The target is a DUF3303 domain-containing protein from the Bacteroidota/Chlorobiota group.

Target sequence: MTYMIIERYYRYKVKKLYQRLEVRGRQLPEGVTYINSWVDEGMSTCYQVMESESHEQLKAWMSQWKEFCEFEVIPVISSEEAKKRALQG

Starting minibinder: NPSPASTAALDAKLQKFVRAVAGGMPPRRAILNFKRDLLRFRDGGNVNEDAEDILAMLHDFSEDSEDINFEDVVEDIIEVMGRRLARARRQQQ

Backbone model:
């Protein structure tokens, strides 16, 4: 399943977050895949798309990063899938 | 889910922190006092997801912390708690 993850950075942790990412990468567990992400120009919020086999695996990954940001998790579908569902009836 | 008593206790600790900063307590001291209050809250057997998240944010903050903008830490604490209080109010409606 595909998720949009909204990550609201703690300001004083932003440098450490990117240092850890540079050194360790994302440290994704089996079954969790990074697709892409974008950060607002003010460096406060990251919008990240991920695929995961389960919400629990995604939570396990997020728990490793809880010191750096707050998380909001939204299950998402593609625009093509949304169109398909809206027109099937 | 946190109890109403647990949520009220955390809100009281946040208000104490806010008042201390507004009253001129040095930010480093206010942050350490807040962290200590949260640790005692947890050690008292209280299980609260919001408290654990703030403790995670403050994990590496200590008496020896240097090269940190302490005002940013204060703002981070206030913003995180503000969002959590807003969420709690929505759930009560």
């Amino acid at each position: 399943m595909t998720y949009m993850i909204i990550e609201r950075y703690y300001r004083y942790k932003v440098k450490k977050l990117y240092q850890r990412l540079e050194v360790r990468g994302r440290q994704l567990p089996e079954g969790v895949t990074y697709i892409n992400s974008w950060v607002d120009e003010g460096m406060s919020t990251c919008y990240q798309v991920m695929e995961s086999e389960s919400h629990e695996q995604l939570k396990a990954w997020m728990s490793q990063w809880k010191e750096f940001c707050e998380f909001e998790v939204i299950p998402v579908i593609s625009s093509e899938e949304a169109k398909k569902r809206a027109l099937q009836g | 889910n946190p109890s109403p008593a647990s949520t009220a206790a955390l809100d009281a600790k946040l208000q104490k922190f806010v008042r201390a900063v507004a009253g001129g307590m040095p930010p480093r001291r206010a942050i350490l006092n807040f962290k200590r209050d949260l640790l005692r809250f947890r050690d008292g057997g209280n299980v609260n997801e919001d408290a654990e998240d703030i403790l995670a944010m403050l994990h590496d903050f200590s008496e020896d912390s240097e090269d940190i903008n302490f005002e940013d830490v204060v703002e981070d604490i206030i913003e995180v708690m503000g969002r959590r209080l807003a969420r709690a109010r929505r759930q009560q409606q």

All structures and changes in binding here are computed predictions, not measurements.

The first trial makes the swap V80S in the starting design, our reference until something outranks it. Binder V80, on helix 4, rests against target Y10 and E70. Should the variant bind worse?

Prediction: Yes, far worse. No reliable bound structure emerges, so serine's contacts are unknown. This version of the binder may depend on valine's nonpolar packing.

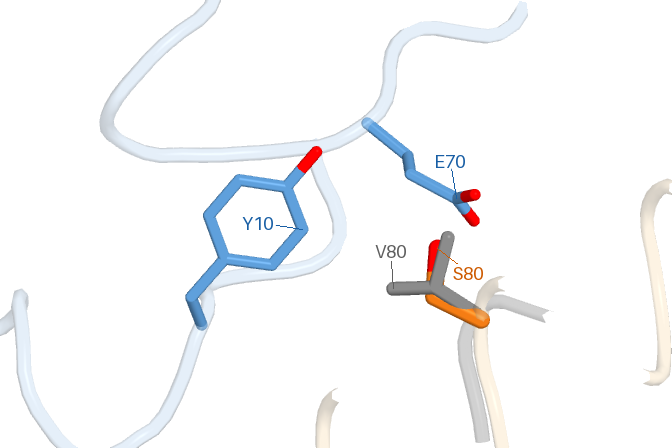
V80S overlaid on the reference pose, with the old side chain gray, the new one orange, and target Y10 and E70 blue. Here and below, any dashes link polar atoms that lie close in one sampled model; the description keeps to bonds found in a majority of the models.

Binder R83, also on helix 4, forms a salt bridge with target E70. What happens to binding with R83L?

Prediction: Binding decreases. The complex is uncertain, but leucine has no charge to pair with glutamate, so the lost bridge is a likely cause.

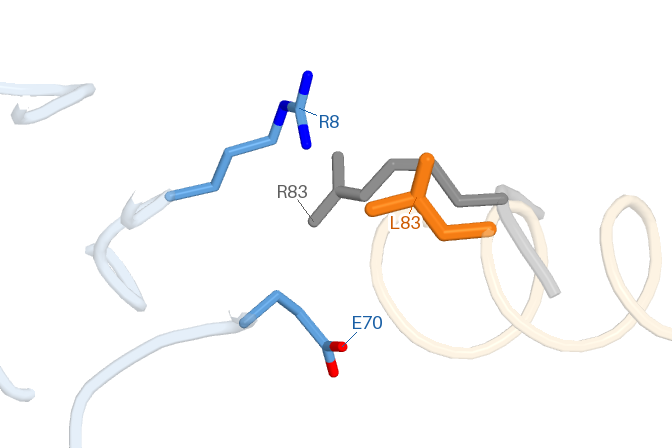
R83L beside target R8 and E70.

Binder F61 sits in a loop and only grazes target Y12. Does F61V sacrifice binding strength?

Prediction: Yes, a great deal. The variant has no dependable pose, and so slight a contact doesn't explain the loss. Perhaps the large ring supports the binder's own shape.

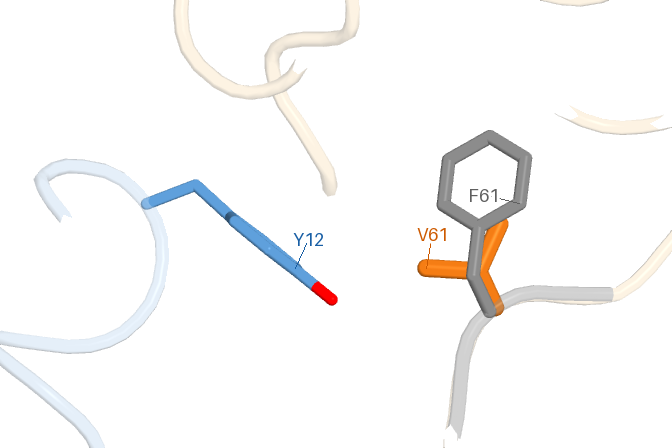
F61V overlaid on the reference pose, near target Y12.

Back at binder V80, next to target Y10 and E70, threonine would replace a methyl group with a hydroxyl. Does V80T hold on as well as the reference?

Prediction: No, it holds on less well. Its placement is unclear. Since threonine keeps valine's branched shape, added polarity may be the cost in this setting.

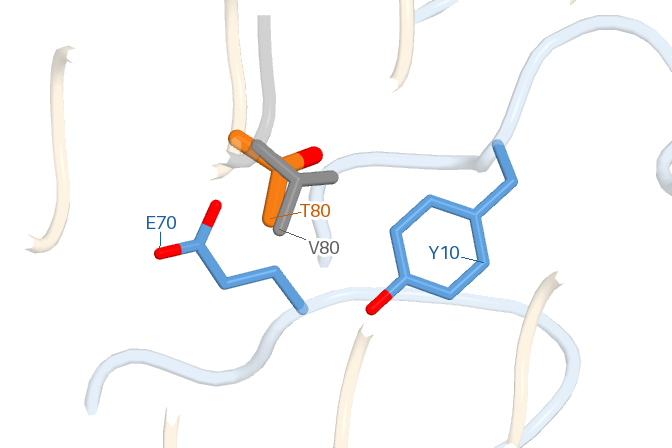
V80T with target Y10 and E70.

On helix 3, binder D53 pairs with target K66, and binder L58 brushes target Y12. On helix 4, D76 packs against target Y10 and R11, hydrogen-bonds to the backbone of R11 and Y12, and salt-bridges R11. Is binding diminished in D53I/L58H/D76I?

Prediction: Yes, greatly diminished. No trustworthy complex forms in the model. Removing two carboxylates that face positive residues probably hurts, though no single swap can be blamed.

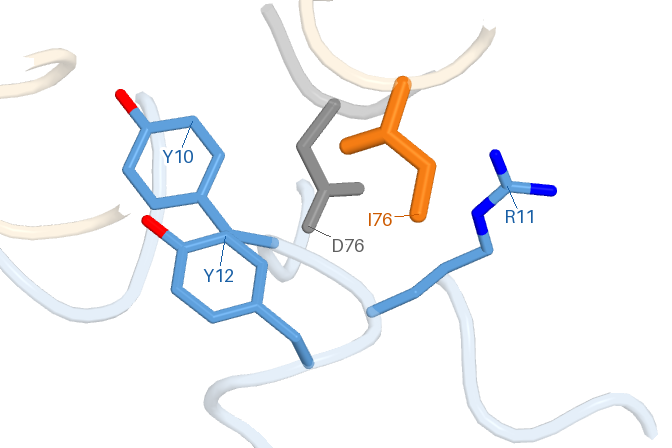
D76I with target Y10, R11 and Y12.

D76M changes only the binder aspartate that grips the target's Y10–Y12 loop. Does the binder attach better afterward?

Prediction: No, it attaches less well. The new contacts are unresolved, but methionine is unlikely to replace a carboxylate's salt bridge and backbone hydrogen bonds.

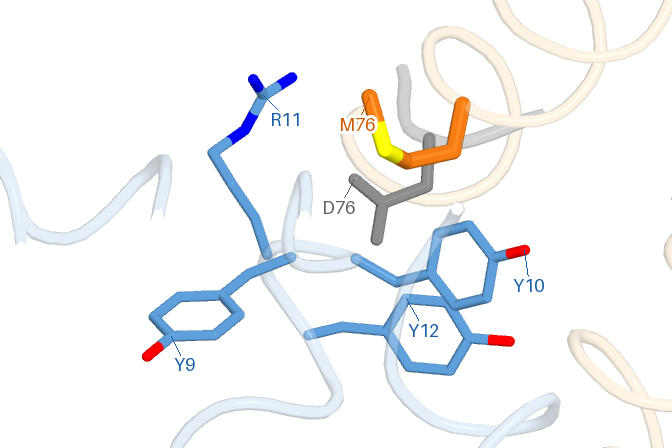
D76M among target Y9, Y10, R11 and Y12.

D76P puts proline in place of that same loop-binding aspartate. Should we expect worse binding than the reference?

Prediction: Yes, much worse. The binder cannot be placed with confidence. Proline lacks the carboxylate and, having no backbone NH, may also distort helix 4.

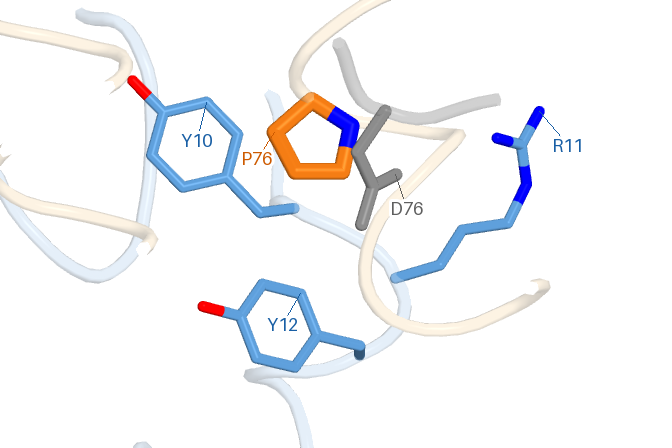
D76P overlaid on the reference pose, with target Y10, R11 and Y12.

The binder's own K13 (helix 1) and L39 (helix 2) make no lasting target contact, while its E75 (helix 4) salt-bridges target R11. What does K13I/L39E/E75A do to binding?

Prediction: Binding increases, and this variant becomes the reference. I13 and E39 stay out of the interface, A75 just skims target R11, and binder L58 and D72 now pack against target Y12. The E75 bridge may be dispensable because binder D76 and E79 also pair with R11, but the gain can't be assigned to one swap.

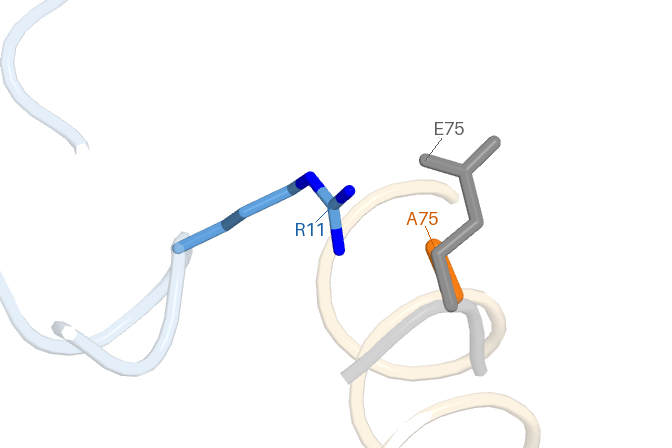
E75A next to target R11.

Binder A56, on helix 3, lies against target K66 and E67. Does A56I give up binding strength?

Prediction: No, strength improves, and the swap joins the reference. Isoleucine touches the same two residues, plausibly covering more of their hydrocarbon stems. Elsewhere, binder A75 settles against target R11, and binder H59 loses a hydrogen bond to target E67.

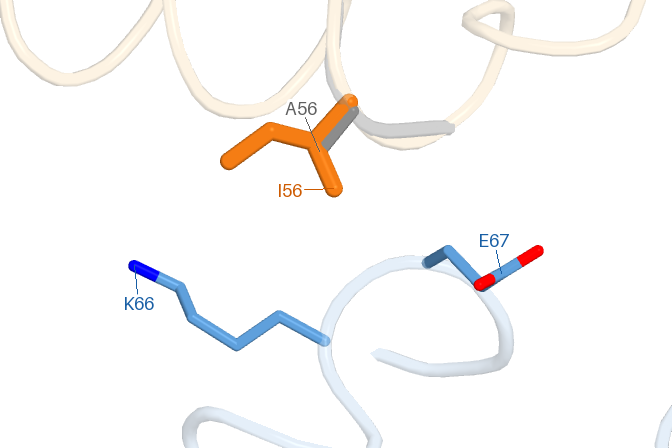
A56I beside target K66 and E67.

In this reference, binder D76 retains its salt bridge to target R11 and its hydrogen bonds to the loop backbone. Does D76L hold the target as well?

Prediction: No, it holds on far less well. Leucine lies against target Y10 and Y12 but makes none of those polar bonds, and binder D72 and A75 lose their packing too. Nonpolar contact seems a poor substitute here.

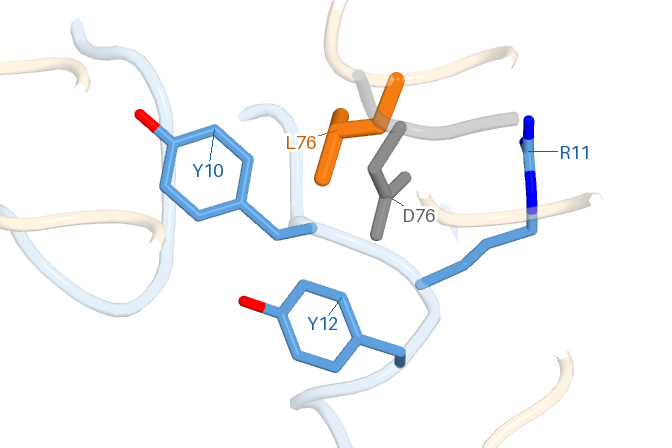
D76L with target Y10, R11 and Y12.

R83W trades the binder arginine that pairs with target E70 for a broad aromatic ring. Is binding diminished?

Prediction: Yes, diminished. Tryptophan finds no consistent partner on the target. As with leucine, the missing positive charge is a reasonable explanation.

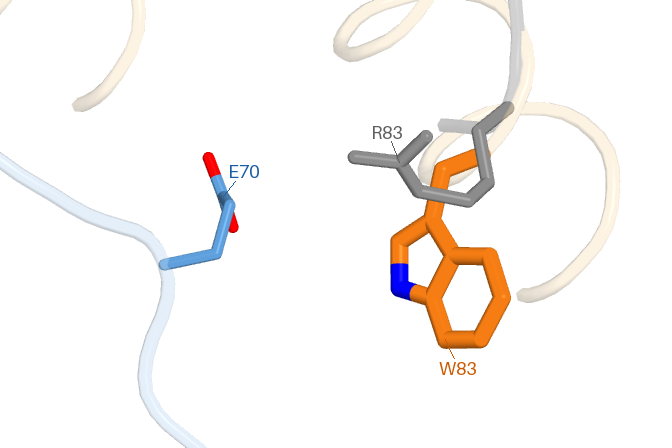
R83W near target E70.

Binder M57, on helix 3, nestles against target Y10 and Y12, with backbone hydrogen bonds to target Y12 and K13. Binder D60, in a loop, salt-bridges target K13 and K16 while sitting near the like-charged E67. Binder D76 holds the Y10–Y12 loop. Does M57Y/D60P/D76H attach better?

Prediction: No, it attaches far less well. No convincing pose appears. Losing two well-paired aspartates probably contributes, although the three effects are entangled.

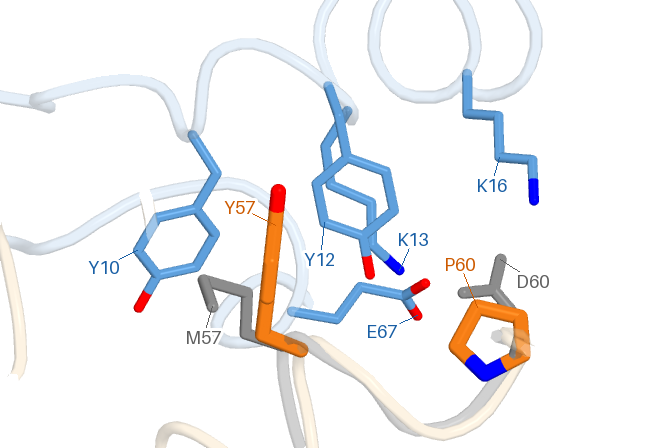
M57Y and D60P overlaid on the reference pose, with target Y10, Y12, K13, K16 and E67.

M57Y alone replaces the binder's flexible methionine beside target Y10 and Y12. Should it bind worse than the reference?

Prediction: Yes, worse. Tyrosine contacts target Y10, Y12 and K13, but the backbone hydrogen bond to Y12 goes, as does binder D72's packing there. Binder H59 and D60 gain hydrogen bonds to target E67 and Y12, respectively. A rigid ring may fit this spot less comfortably than methionine.

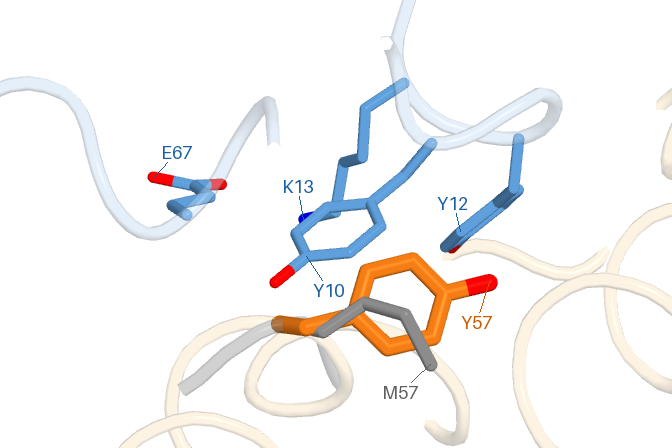
M57Y among target Y10, Y12, K13 and E67.

Binder D11, on helix 1, has no regular contact with the target. What happens to binding with D11E?

Prediction: Binding stays about the same, and the swap is not kept. Glutamate preserves the charge and is likewise off the interface. Binder R83's bridge to target E70 disappears in this model without apparent cost, a caution against leaning on any one contact.

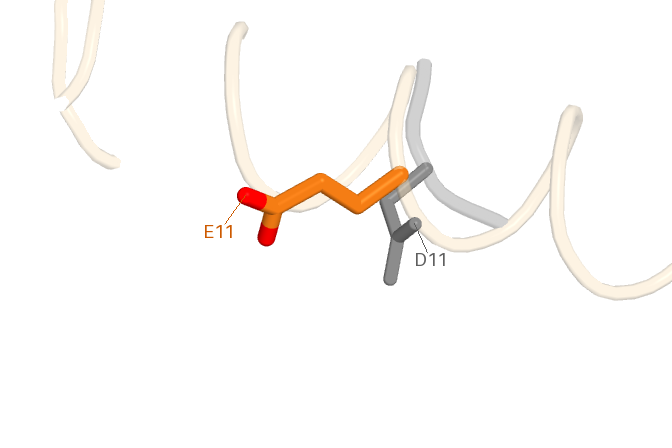
D11E, with no target residue close enough to show.

M57H puts a smaller ring where the binder's methionine meets target Y10 and Y12. Does it sacrifice strength?

Prediction: Yes, strength is lost. Histidine keeps both backbone hydrogen bonds and touches target Y10, Y12 and K13, while binder D53 adds packing against target K66. However, binder D72, A75 and R83 lose contacts with target Y12, R11 and E70, respectively. Both rings may disturb how helix 4 sits.

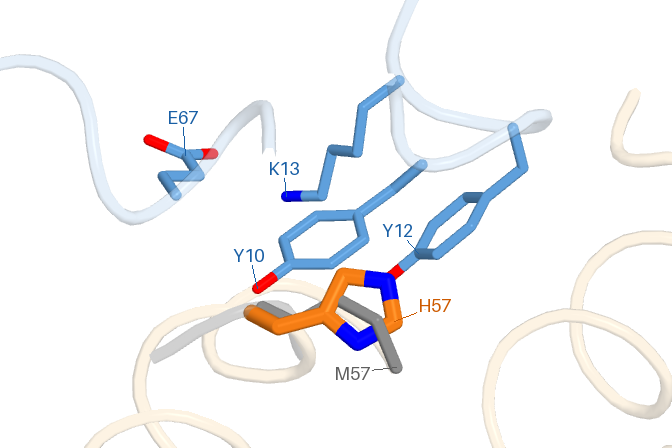
M57H among target Y10, Y12, K13 and E67.

Binder V80 still rests against target Y10 and E70 in the reference, which carries K13I/L39E/A56I/E75A. With V80S added, does it hold on as well as before?

Prediction: Yes, and even better, making this the reference. Serine hydrogen-bonds to target E70. Binder E49 gains a salt bridge to target K66, binder D53 packs against that lysine, and binder D60 hydrogen-bonds to target Y12. In exchange, the binder loses I56's packing with K66, M57's backbone bond to Y12 and R84's bridge to E70. The same swap ranks far worse in the starting design, so the intervening swaps may allow a shifted fit that suits the hydroxyl.

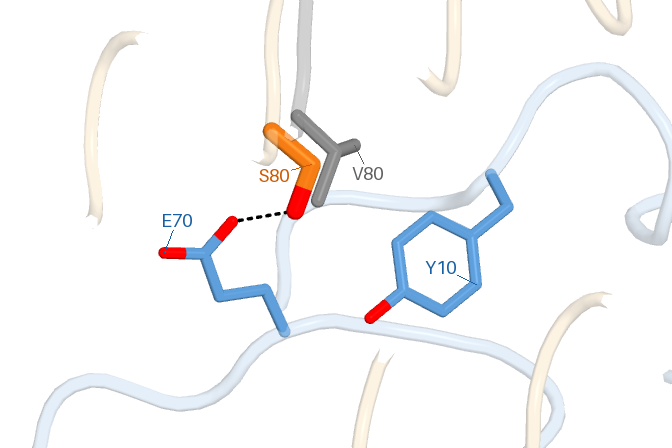
V80S beside target Y10 and E70.

Binder D60 now bonds with target Y12, K13 and K16, and binder S80 with target E70. Binder R83 bridges E70 while lying against the target's like-charged R8. Is binding diminished in D60G/S80E/R83H?

Prediction: Yes, sharply. Glycine loses D60's contacts, and H83 hardly reaches target R8 or E70. E80 bridges target R8 and touches Y10, but brings negative charge close to E70. Helix 3 also loses contacts with target K66 and E67. Poorer charge matching is a likely cause, shared in unknown proportions among the swaps.

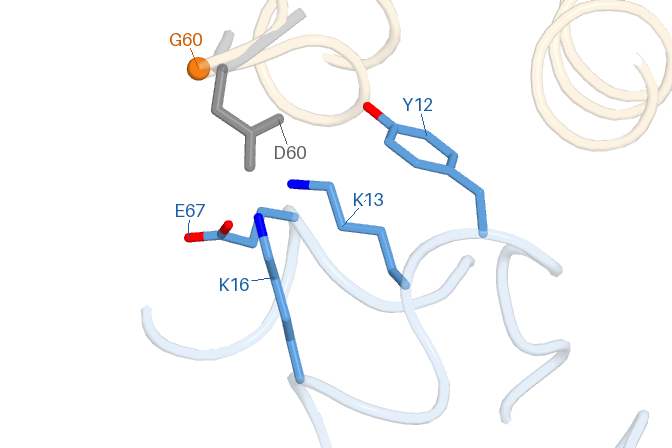
D60G with target Y12, K13, K16 and E67.

The best design overall carries K13I/L39E/A56I/E75A/V80S. It has a confidently modelled interface and is predicted to bind far better than the start.

Final sequence: NPSPASTAALDAILQKFVRAVAGGMPPRRAILNFKRDLERFRDGGNVNEDAEDILIMLHDFSEDSEDINFEDVVADIIESMGRRLARARRQQQ

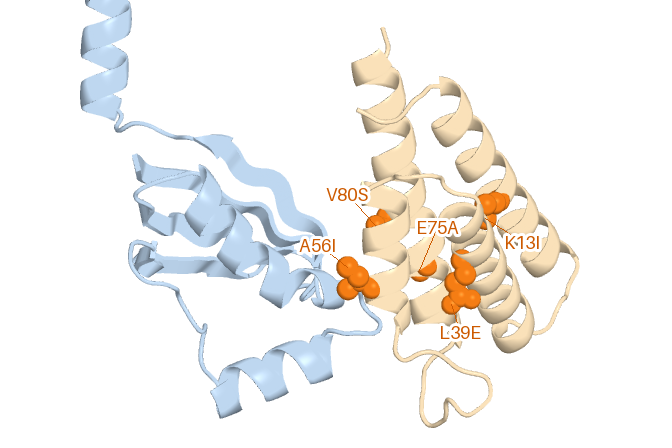
The final complex, with the target pale blue, the binder pale orange, and side chains that differ from the start as orange spheres.

The predictions favor a binder that meets the target's Y10–K13 loop with acidic side chains and close packing. Aspartate at binder position 76 is the clearest preference: it engages both target R11 and the loop backbone, and every replacement tried ranks lower. Flexible methionine at 57 beats either ring, and phenylalanine at 61 beats valine despite little direct contact. Binder D60 complements target K13 and K16, though it is never swapped alone.

Around that core, the models favor isoleucine over alanine at 56, near target E67, and arginine at 83, facing target E70. Serine at 80 helps with K13I/L39E/A56I/E75A present but hurts without them. The changes to avoid are removing the charge at 76 or 83, putting a ring at 57 and shrinking 61, along with assuming that a swap behaves alike in every background.